# Editing a minibinder against a Streptomyces protein

The starting design is a helical, 74-residue minibinder that sits against a carboxypeptidase regulatory-like domain-containing protein from Streptomyces. Nothing here is measured: every structure and every effect on binding is a computed prediction.

Target sequence: MRPSTPGPGSRSPSTTTWSPGRPEVAHGDHSVHLITGVVEDTTTGRPVPEASVYLTAGPGPYPDIAAFSGADGSFTLSVRGAGVYTLQCRTPDDRTGEATVTAQGDSPTRVRLRV

Starting binder: QRLIEPDDAFYDQVDKLTKRQVIENIARLMGERLGVSKRDLRRVRRRLRRMSIEEVRETLYELARYINALILAQ

A model of the two together, with the target as the first chain:
């Protein structure tokens, strides 16, 4: 019985916008957990823009989609599950950084990546 | 190899990206997961730049499904 399933007809405006080719997911209305932070140059203390930031380890499935730091060095990564994640970043001039963070609860988790 | 699960976190992450950043993710995945050469990736980037952001996002979704299918076939 289709009408008794709230998922297909009750999408949250903030979490989904259907696009052609996007597969349907089988889950309820569920918030993602955010990992936020900054990429900083260790020598100068300045933010590093345009760095790619991605997960290299974590519990269970996680998106393998890199974020990018903005002009202020900030970035946001989205994950579904609680646990310990390892992040790496790579700057346009090929410097790298790594950090480990514990994602838990409903609050965004904050981290610094130093290069 | 880890699956690229198309869940709420995946779509939320993609929605934050500019077209250029989605293209860079496509190129990275093609290079790292499929072994596409840097020379060929240059052509891929050029082609993707002519597309709309919606078409580029669709390409990323298709790439993720293709990579997952390869992993599951092992």
């Amino acid at each position: 019985m289709r009408p008794s399933t709230p998922g297909p007809g009750s999408r949250s405006p903030s979490t989904t916008t259907w696009s052609p080719g996007r597969p349907e997911v089988a889950h309820g209305d569920h918030s993602v957990h955010l990992i936020t932070g900054v990429v900083e140059d260790t020598t100068t203390g300045r933010p590093v823009p345009e760095a790619s930031v991605y997960l290299t380890a974590g519990p269970g499935p996680y998106p393998d989609i890199a974020a990018f730091s903005g002009a202020d060095g900030s970035f946001t990564l989205s994950v579904r599950g609680a646990g310990v994640y390892t992040l790496q970043c790579r700057t346009p001039d090929d410097r790298t950084g790594e950090a480990t963070v514990t994602a838990q609860g409903d609050s965004p988790t904050r981290v610094r990546l130093r290069v | 190899q880890r699956l690229i699960e198309p869940d709420d976190a995946f779509y939320d992450q993609v929605d934050k990206l500019t077209k250029r950043q989605v293209i860079e993710n496509i190129a990275r995945l093609m290079g790292e997961r499929l072994g596409v050469s840097k020379r060929d990736l240059r052509r891929v980037r050029r082609r993707l730049r002519r597309m709309s952001i919606e078409e580029v996002r669709e390409t990323l979704y298709e790439l993720a499904r293709y990579i997952n299918a390869l992993i599951l076939a092992q």

Much of the interface surrounds the target loop from Gly58 to Ala66. Binder Phe10, Gln13, Val14, Asn25 and Leu60 gather around target Ile65, while binder Arg28 and Arg33 form salt bridges with target Asp64. The binder's first helix also meets the target strand around Ser78, and its second lies against target Phe68.

Each mutant is made by editing the best design so far.

## 1. Alanine 9 to leucine

In the first helix, Ala9 rests against target Pro63, Ser78, Val79 and Arg80. Does leucine here damage binding?

It doesn't; predicted binding improves, and the edit is kept. Leu9 touches target Pro63, Ser78 and Val79 and now reaches Val32. The longer nonpolar side chain probably fills this patch better, outweighing a hydrogen bond lost between binder Gln13 and the backbone of target Thr76.

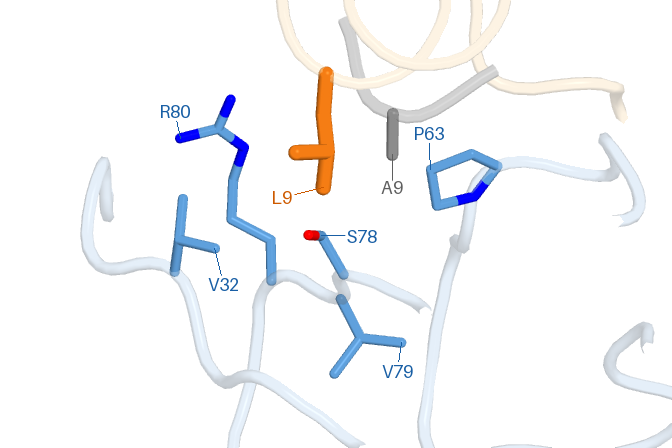
Alanine 9 (old side chain, gray) to leucine (new, orange), with target Val32, Pro63, Ser78, Val79 and Arg80 in blue. Only one of the repeated predictions is pictured each time, with dashes for its possible hydrogen bonds; some don't hold up in repeat predictions, and the text doesn't count them.

## 2. Arginine 65 to glutamate

Binder Arg65, in the fourth helix, only grazes target Pro23. Is binding worse or better with glutamate?

Neither; predicted binding is about the same, and the edit is dropped. Glu65 makes no lasting contact, the binder shifts, and its Leu17 meets target Phe68. This position seems too peripheral for its charge to matter.

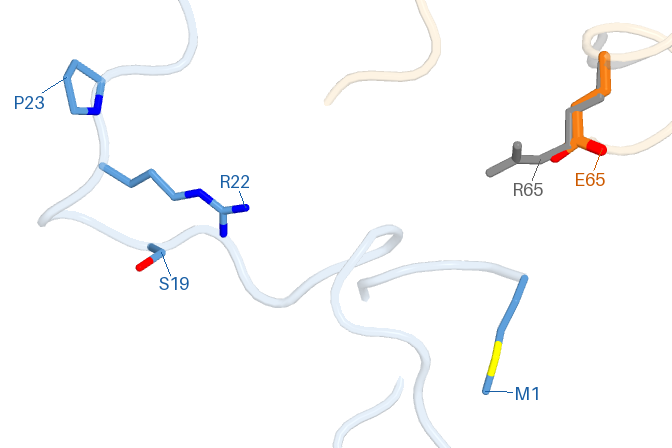
Arginine 65 to glutamate, with target Met1, Ser19, Arg22 and Pro23.

## 3. Glutamine 13 to tyrosine

Gln13, in the first helix, lies against target Ile65. If the tyrosine mutant were built, would it beat the best design so far?

Probably not; it is predicted to fall short. Tyr13 touches target Pro63, Ile65, Leu77 and Ser78 and hydrogen-bonds to the Ser78 backbone, while binder Lys38 loses a salt bridge to target Asp94. Accommodating the ring may cost more than its added contacts return.

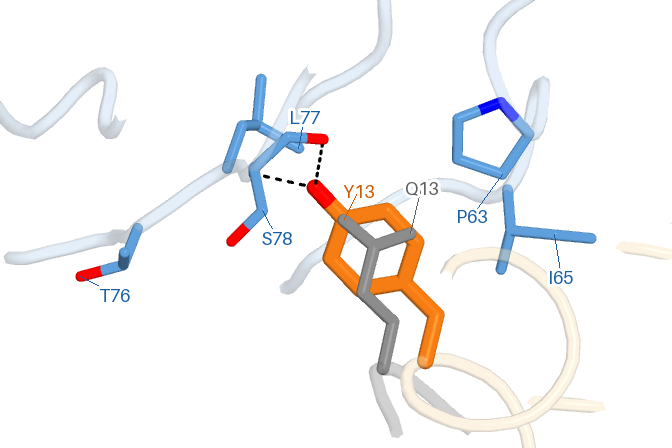
Glutamine 13 to tyrosine, with target Pro63, Ile65, Thr76, Leu77 and Ser78.

## 4. Phenylalanine 10 to valine, glutamate 58 to lysine

Binder Phe10, in the first helix, presses on target Ile65; Glu58, in the fourth, has no regular partner. What do these edits do to the interaction?

They loosen the modelled interaction greatly. Neither new residue holds a contact, and the binder shifts. Valine is probably too short to replace the ring, though the charge reversal may contribute.

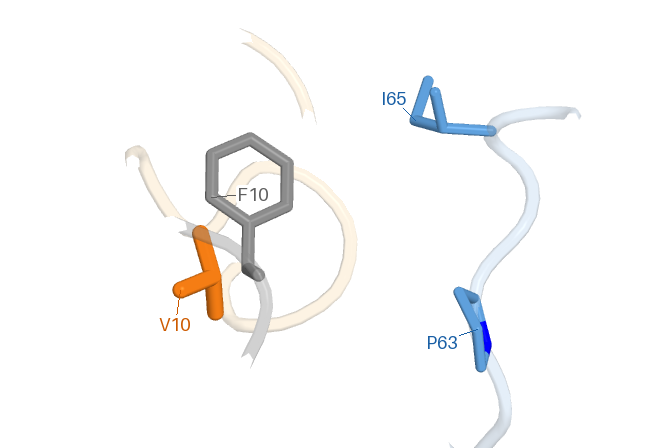
Phenylalanine 10 to valine, with target Pro63 and Ile65.

## 5. Glutamate 32 to glutamine

Glu32, in the second helix, just brushes target Tyr54. Can glutamine be regarded as beneficial here?

Yes, it is predicted to help, and it joins Leu9 in the best design so far. Gln32 hydrogen-bonds to target Tyr54, and binder Leu17 settles against target Phe68. A neutral amide, able both to donate and to accept hydrogen bonds, may suit this spot better than a negative charge.

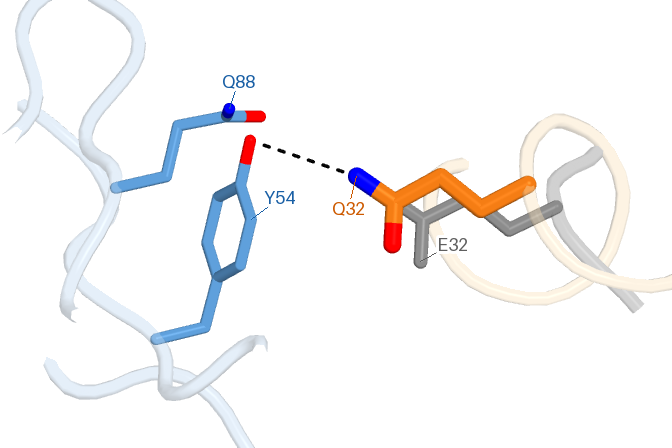
Glutamate 32 to glutamine, with target Tyr54 and Gln88.

## 6. Phenylalanine 10 to valine, leucine 17 to methionine

Binder Phe10 now covers target Pro63 and Ile65, while Leu17, in a loop, touches target Phe68. Does this pair of edits damage binding?

It does; predicted binding suffers badly. Both new residues merely skim the target. The binder shifts, its Gln13 and Val14 leave target Ile65, and its Gln32 loses the hydrogen bond. Two large losses now share Val10, which points to the missing ring, although neither isolates that edit.

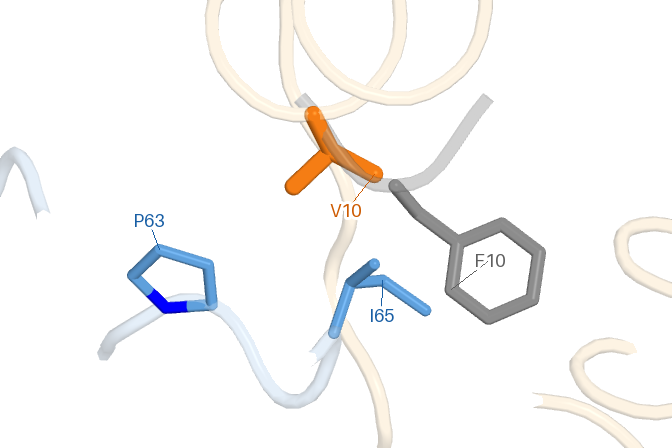
Phenylalanine 10 to valine, with target Pro63 and Ile65.

## 7. Glutamate 24 to phenylalanine

Glu24, in the second helix, lies against target Phe68. Is binding worse or better with phenylalanine?

Worse, in the prediction. Phe24 keeps that contact and adds target Ser52, but the binder moves and its Gln32 loses the bond to target Tyr54. Pairing two aromatic rings can be favorable, yet here the bulk may disturb how the helix sits.

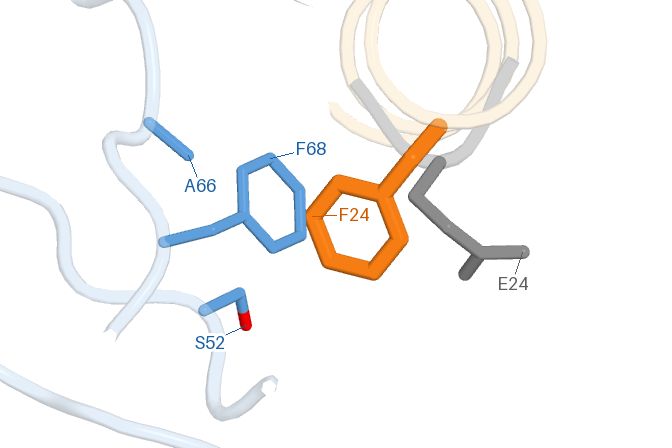
Glutamate 24 to phenylalanine, with target Ser52, Ala66 and Phe68.

## 8. Arginine 47 to isoleucine

Arg47, in the third helix, makes no sustained target contact. Would the isoleucine mutant, if built, outperform the best design so far?

Probably not; they are predicted to be about even, so arginine stays. Ile47 also lacks a partner, which likely explains the indifference. A shift lets binder Asp12 form a salt bridge with target Arg22, without evident benefit.

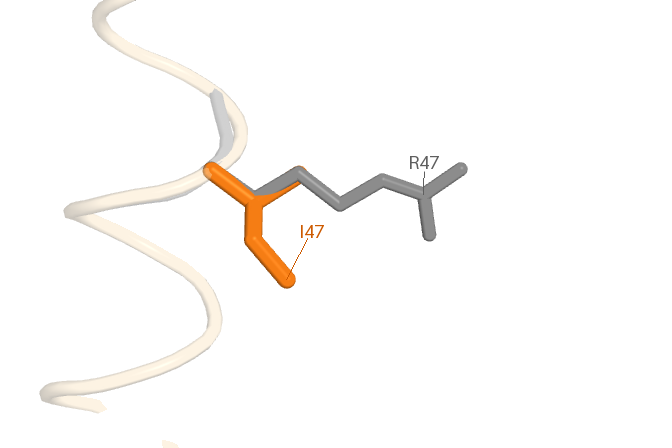
Arginine 47 to isoleucine, with the old binder overlaid on the new pose and no target residue near enough to draw.

## 9. Valine 14 to alanine

Val14, in the first helix, belongs to the cluster around target Ile65. What does alanine do to the interaction?

It loosens the computed interaction. Ala14 hardly reaches target Ile65, and the binder shifts. Removing two methyl groups probably leaves a gap in the nonpolar packing.

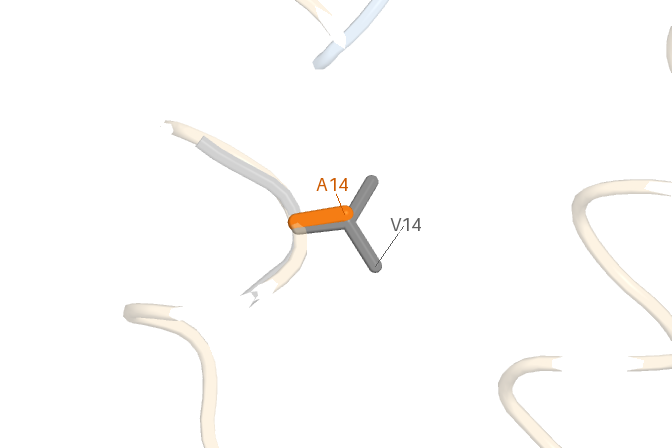
Valine 14 to alanine, with the old binder overlaid on the new pose and no target residue near enough to draw.

## 10. Glutamine 21 to methionine

Gln21, in the second helix, rests on target Phe68. Can methionine be considered beneficial for engaging the target?

No, it is predicted to be highly detrimental. Met21 still touches target Phe68, though the binder shifts. The contacts do not explain so large a loss.

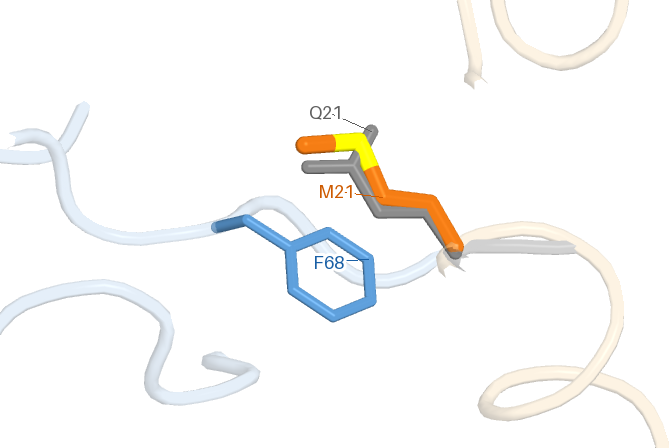
Glutamine 21 to methionine beside target Phe68, with the old binder overlaid on the new pose.

## 11. Arginine 28 to leucine

From the second helix, Arg28 touches target Tyr54 and holds target Asp64 by a salt bridge and a hydrogen bond to its backbone. Does leucine harm binding?

It does; predicted binding falls sharply. Leu28 touches target Tyr54 and Ala66, and the binder sits differently. Leucine can make neither polar link, so it probably removes an anchor.

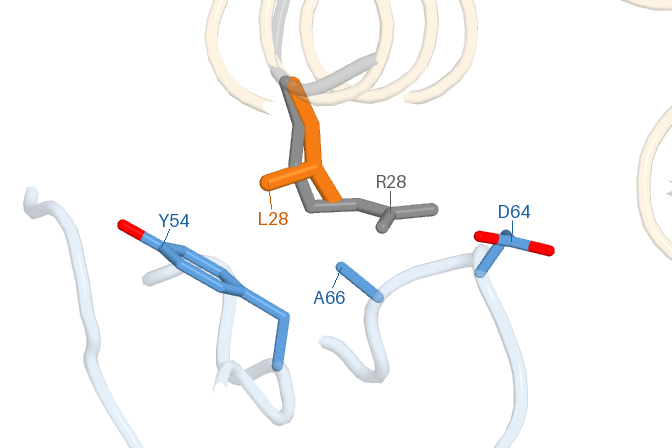
Arginine 28 to leucine beside target Tyr54, Asp64 and Ala66, with the old binder overlaid on the new pose.

## 12. Arginine 2 to histidine, leucine 9 to tyrosine

Arg2, in the binder's opening loop, touches target Tyr62 and hydrogen-bonds to the target backbone at Gly58 and Gly60. Binder Leu9 contacts target Val32, Ser78, Val79 and Arg80. Is binding worse or better with both edits?

It is predicted to be worse. His2 keeps only target Tyr62, and Tyr9 touches only target Pro63 and Ser78. A shift also brings binder Lys38 near the like-charged target Arg90. Lost hydrogen bonds, poorer packing and repulsion could each contribute.

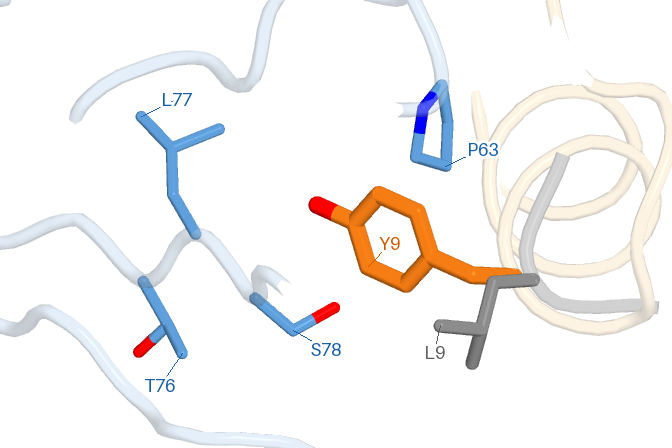
Leucine 9 to tyrosine beside target Pro63, Thr76, Leu77 and Ser78, with the old binder overlaid on the new pose.

## 13. Leucine 9 to glutamate

Binder Leu9 occupies the patch formed by target Val32, Ser78, Val79 and Arg80. Assuming the glutamate mutant were built, would it beat the best design so far?

Probably not; weaker binding is expected. The binder shifts, and Glu9 makes only a hydrogen bond to target Ser78, with no salt bridge to Arg80. That bond seems a poor exchange for covering two valines.

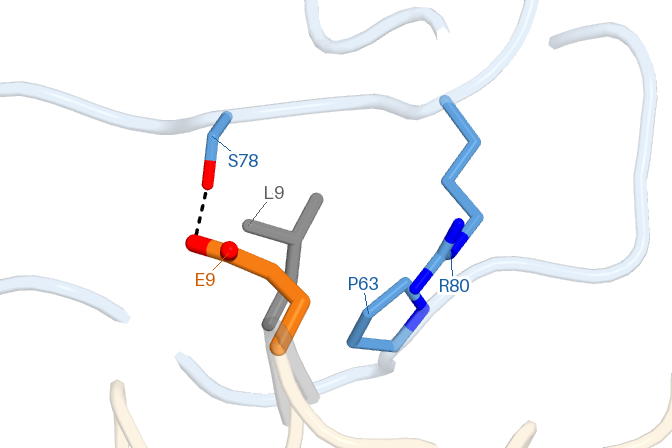
Leucine 9 to glutamate beside target Pro63, Ser78 and Arg80, with the old binder overlaid on the new pose.

## 14. Aspartate 7 to glutamine, glutamine 21 to methionine

Asp7, in the binder's opening loop, forms a salt bridge with target Arg80, and binder Gln21 meets target Phe68. What does editing both do to the interaction?

It greatly weakens the predicted interaction. Gln7 loses the bridge, Met21 stays on target Phe68, and the binder takes a different position. Met21 alone already brings a large loss, so the bridge's worth remains unclear.

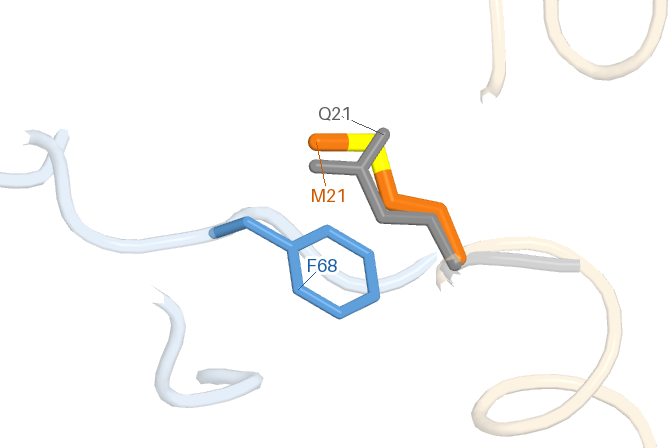
Glutamine 21 to methionine beside target Phe68, with the old binder overlaid on the new pose.

## 15. Glutamate 5 to asparagine, asparagine 25 to histidine

Glu5, in the opening loop, touches target Pro61. Asn25, in the second helix, contacts target Ile65 and Ala66 and hydrogen-bonds to the latter's backbone. Can these edits be regarded as beneficial?

No, they are strongly detrimental in the model, and the binder docks differently. Asn5 only brushes target Asp64, while His25 keeps asparagine's contacts and adds target Phe68. Either the lost loop contact or histidine's bulk could be responsible.

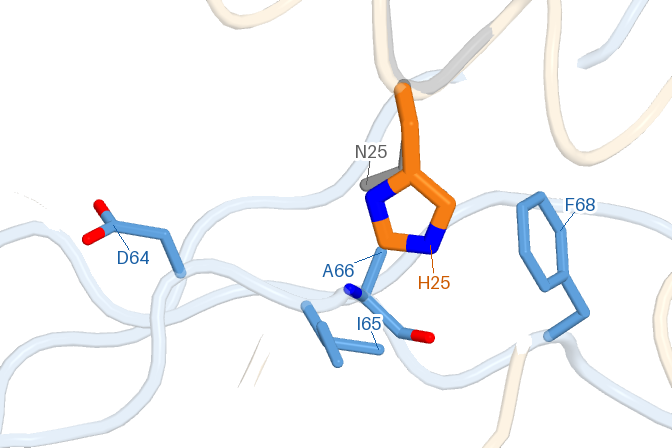
Asparagine 25 to histidine beside target Asp64, Ile65, Ala66 and Phe68, with the old binder overlaid on the new pose.

## 16. Asparagine 25 to leucine

Binder Asn25 sits against target Ile65 and Ala66, bonded to the Ala66 backbone. Does the similarly sized leucine damage binding?

It does; computed binding suffers severely. Leu25 touches only target Ile65. As the binder shifts, its Arg28 loses the backbone bond to target Asp64 and its Leu60 leaves target Ile65. The amide probably helps align the helix with the target loop.

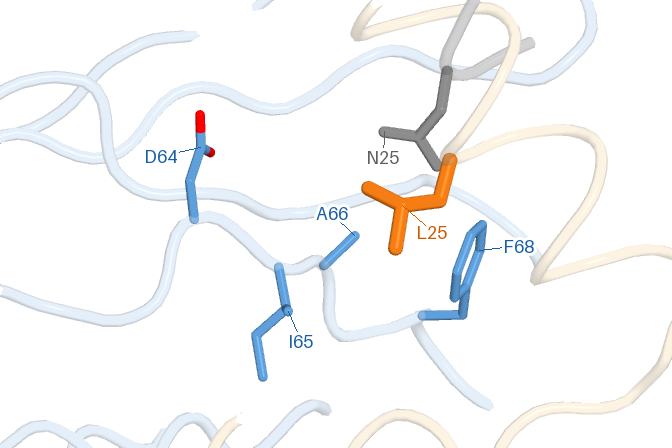
Asparagine 25 to leucine, with target Asp64, Ile65, Ala66 and Phe68.

## 17. Asparagine 25 to leucine, arginine 28 to isoleucine

Binder Asn25 and Arg28 make polar links to target Ala66 and Asp64, respectively. Is binding worse or better with both made nonpolar?

Worse, as modelled. The links vanish, and in a different arrangement Leu25 meets target Phe68 and Ile28 meets target Tyr54. The loss is smaller than with Leu25 alone, perhaps because the new packing partly compensates. The effects of edits need not add up.

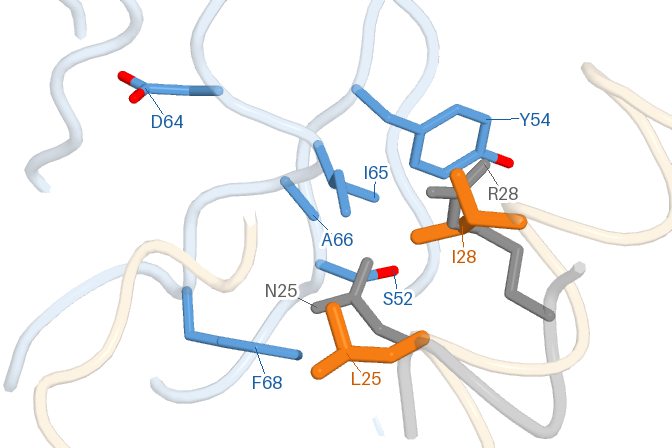
Asparagine 25 to leucine and arginine 28 to isoleucine, with target Ser52, Tyr54, Asp64, Ile65, Ala66 and Phe68.

## 18. Proline 6 to isoleucine, aspartate 15 to asparagine

Neither Pro6, in the opening loop, nor Asp15, in the first helix, holds a target contact at this stage. If built, would this mutant beat the best design so far?

Most likely, yes; predicted binding improves, and both edits are kept. Neither new residue has a steady partner, but the binder shifts: its Arg2 gains packing against target Gly60 and Pro61, and its Leu3 meets Pro61. Binder Gln32 loses its bond to target Tyr54. Removing proline may free the loop to settle closer, though neither edit is tested alone.

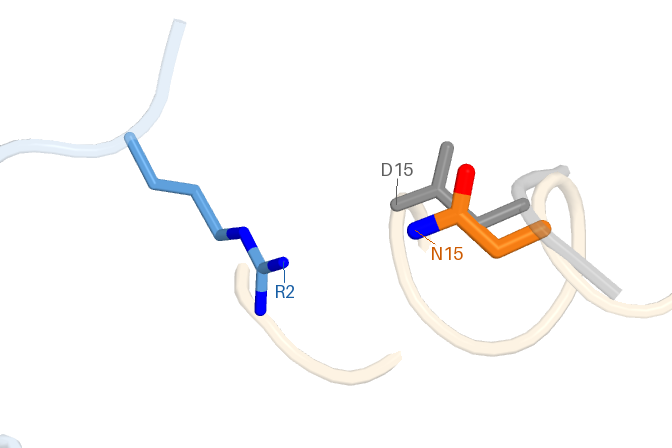
Aspartate 15 to asparagine, with target Arg2.

## The resulting design

The best design overall carries proline 6 to isoleucine, alanine 9 to leucine, aspartate 15 to asparagine and glutamate 32 to glutamine. It is predicted to bind far better than the start, and its interface is modelled with confidence.

Final binder: QRLIEIDDLFYDQVNKLTKRQVIENIARLMGQRLGVSKRDLRRVRRRLRRMSIEEVRETLYELARYINALILAQ

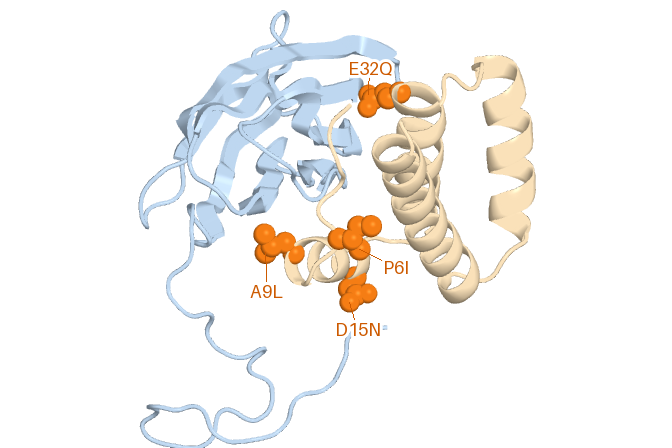
The final complex, with the target pale blue, the binder pale orange and side chains that differ from the start as orange spheres.

## What this target wants from a binder

The predictions favor well-fitted nonpolar side chains on the binder's first helix: leucine at 9 for target Val32 and Val79, valine at 14 for target Ile65, and probably phenylalanine at 10 for target Pro63 and Ile65.

On the second helix they favor polar residues. Binder Asn25 bonds to the backbone of target Ala66, binder Arg28 grips target Asp64, and binder Gln21 and Glu24 lie against target Phe68. Glutamine is preferred to glutamate at binder position 32, although its hydrogen bond does not persist.

In the favored design, the binder's opening loop follows the target loop, with binder Arg2 bonding to its backbone, while binder Glu5, Asp7 and Asp8 form salt bridges with target Arg80. No mutant isolates the value of these contacts.

The predictions argue against shrinking the side chains around target Ile65, placing glutamate at binder position 9 or tyrosine at 13, and making positions 21, 24, 25 or 28 nonpolar. They favor preserving close packing and polar anchors over simply touching more of the target.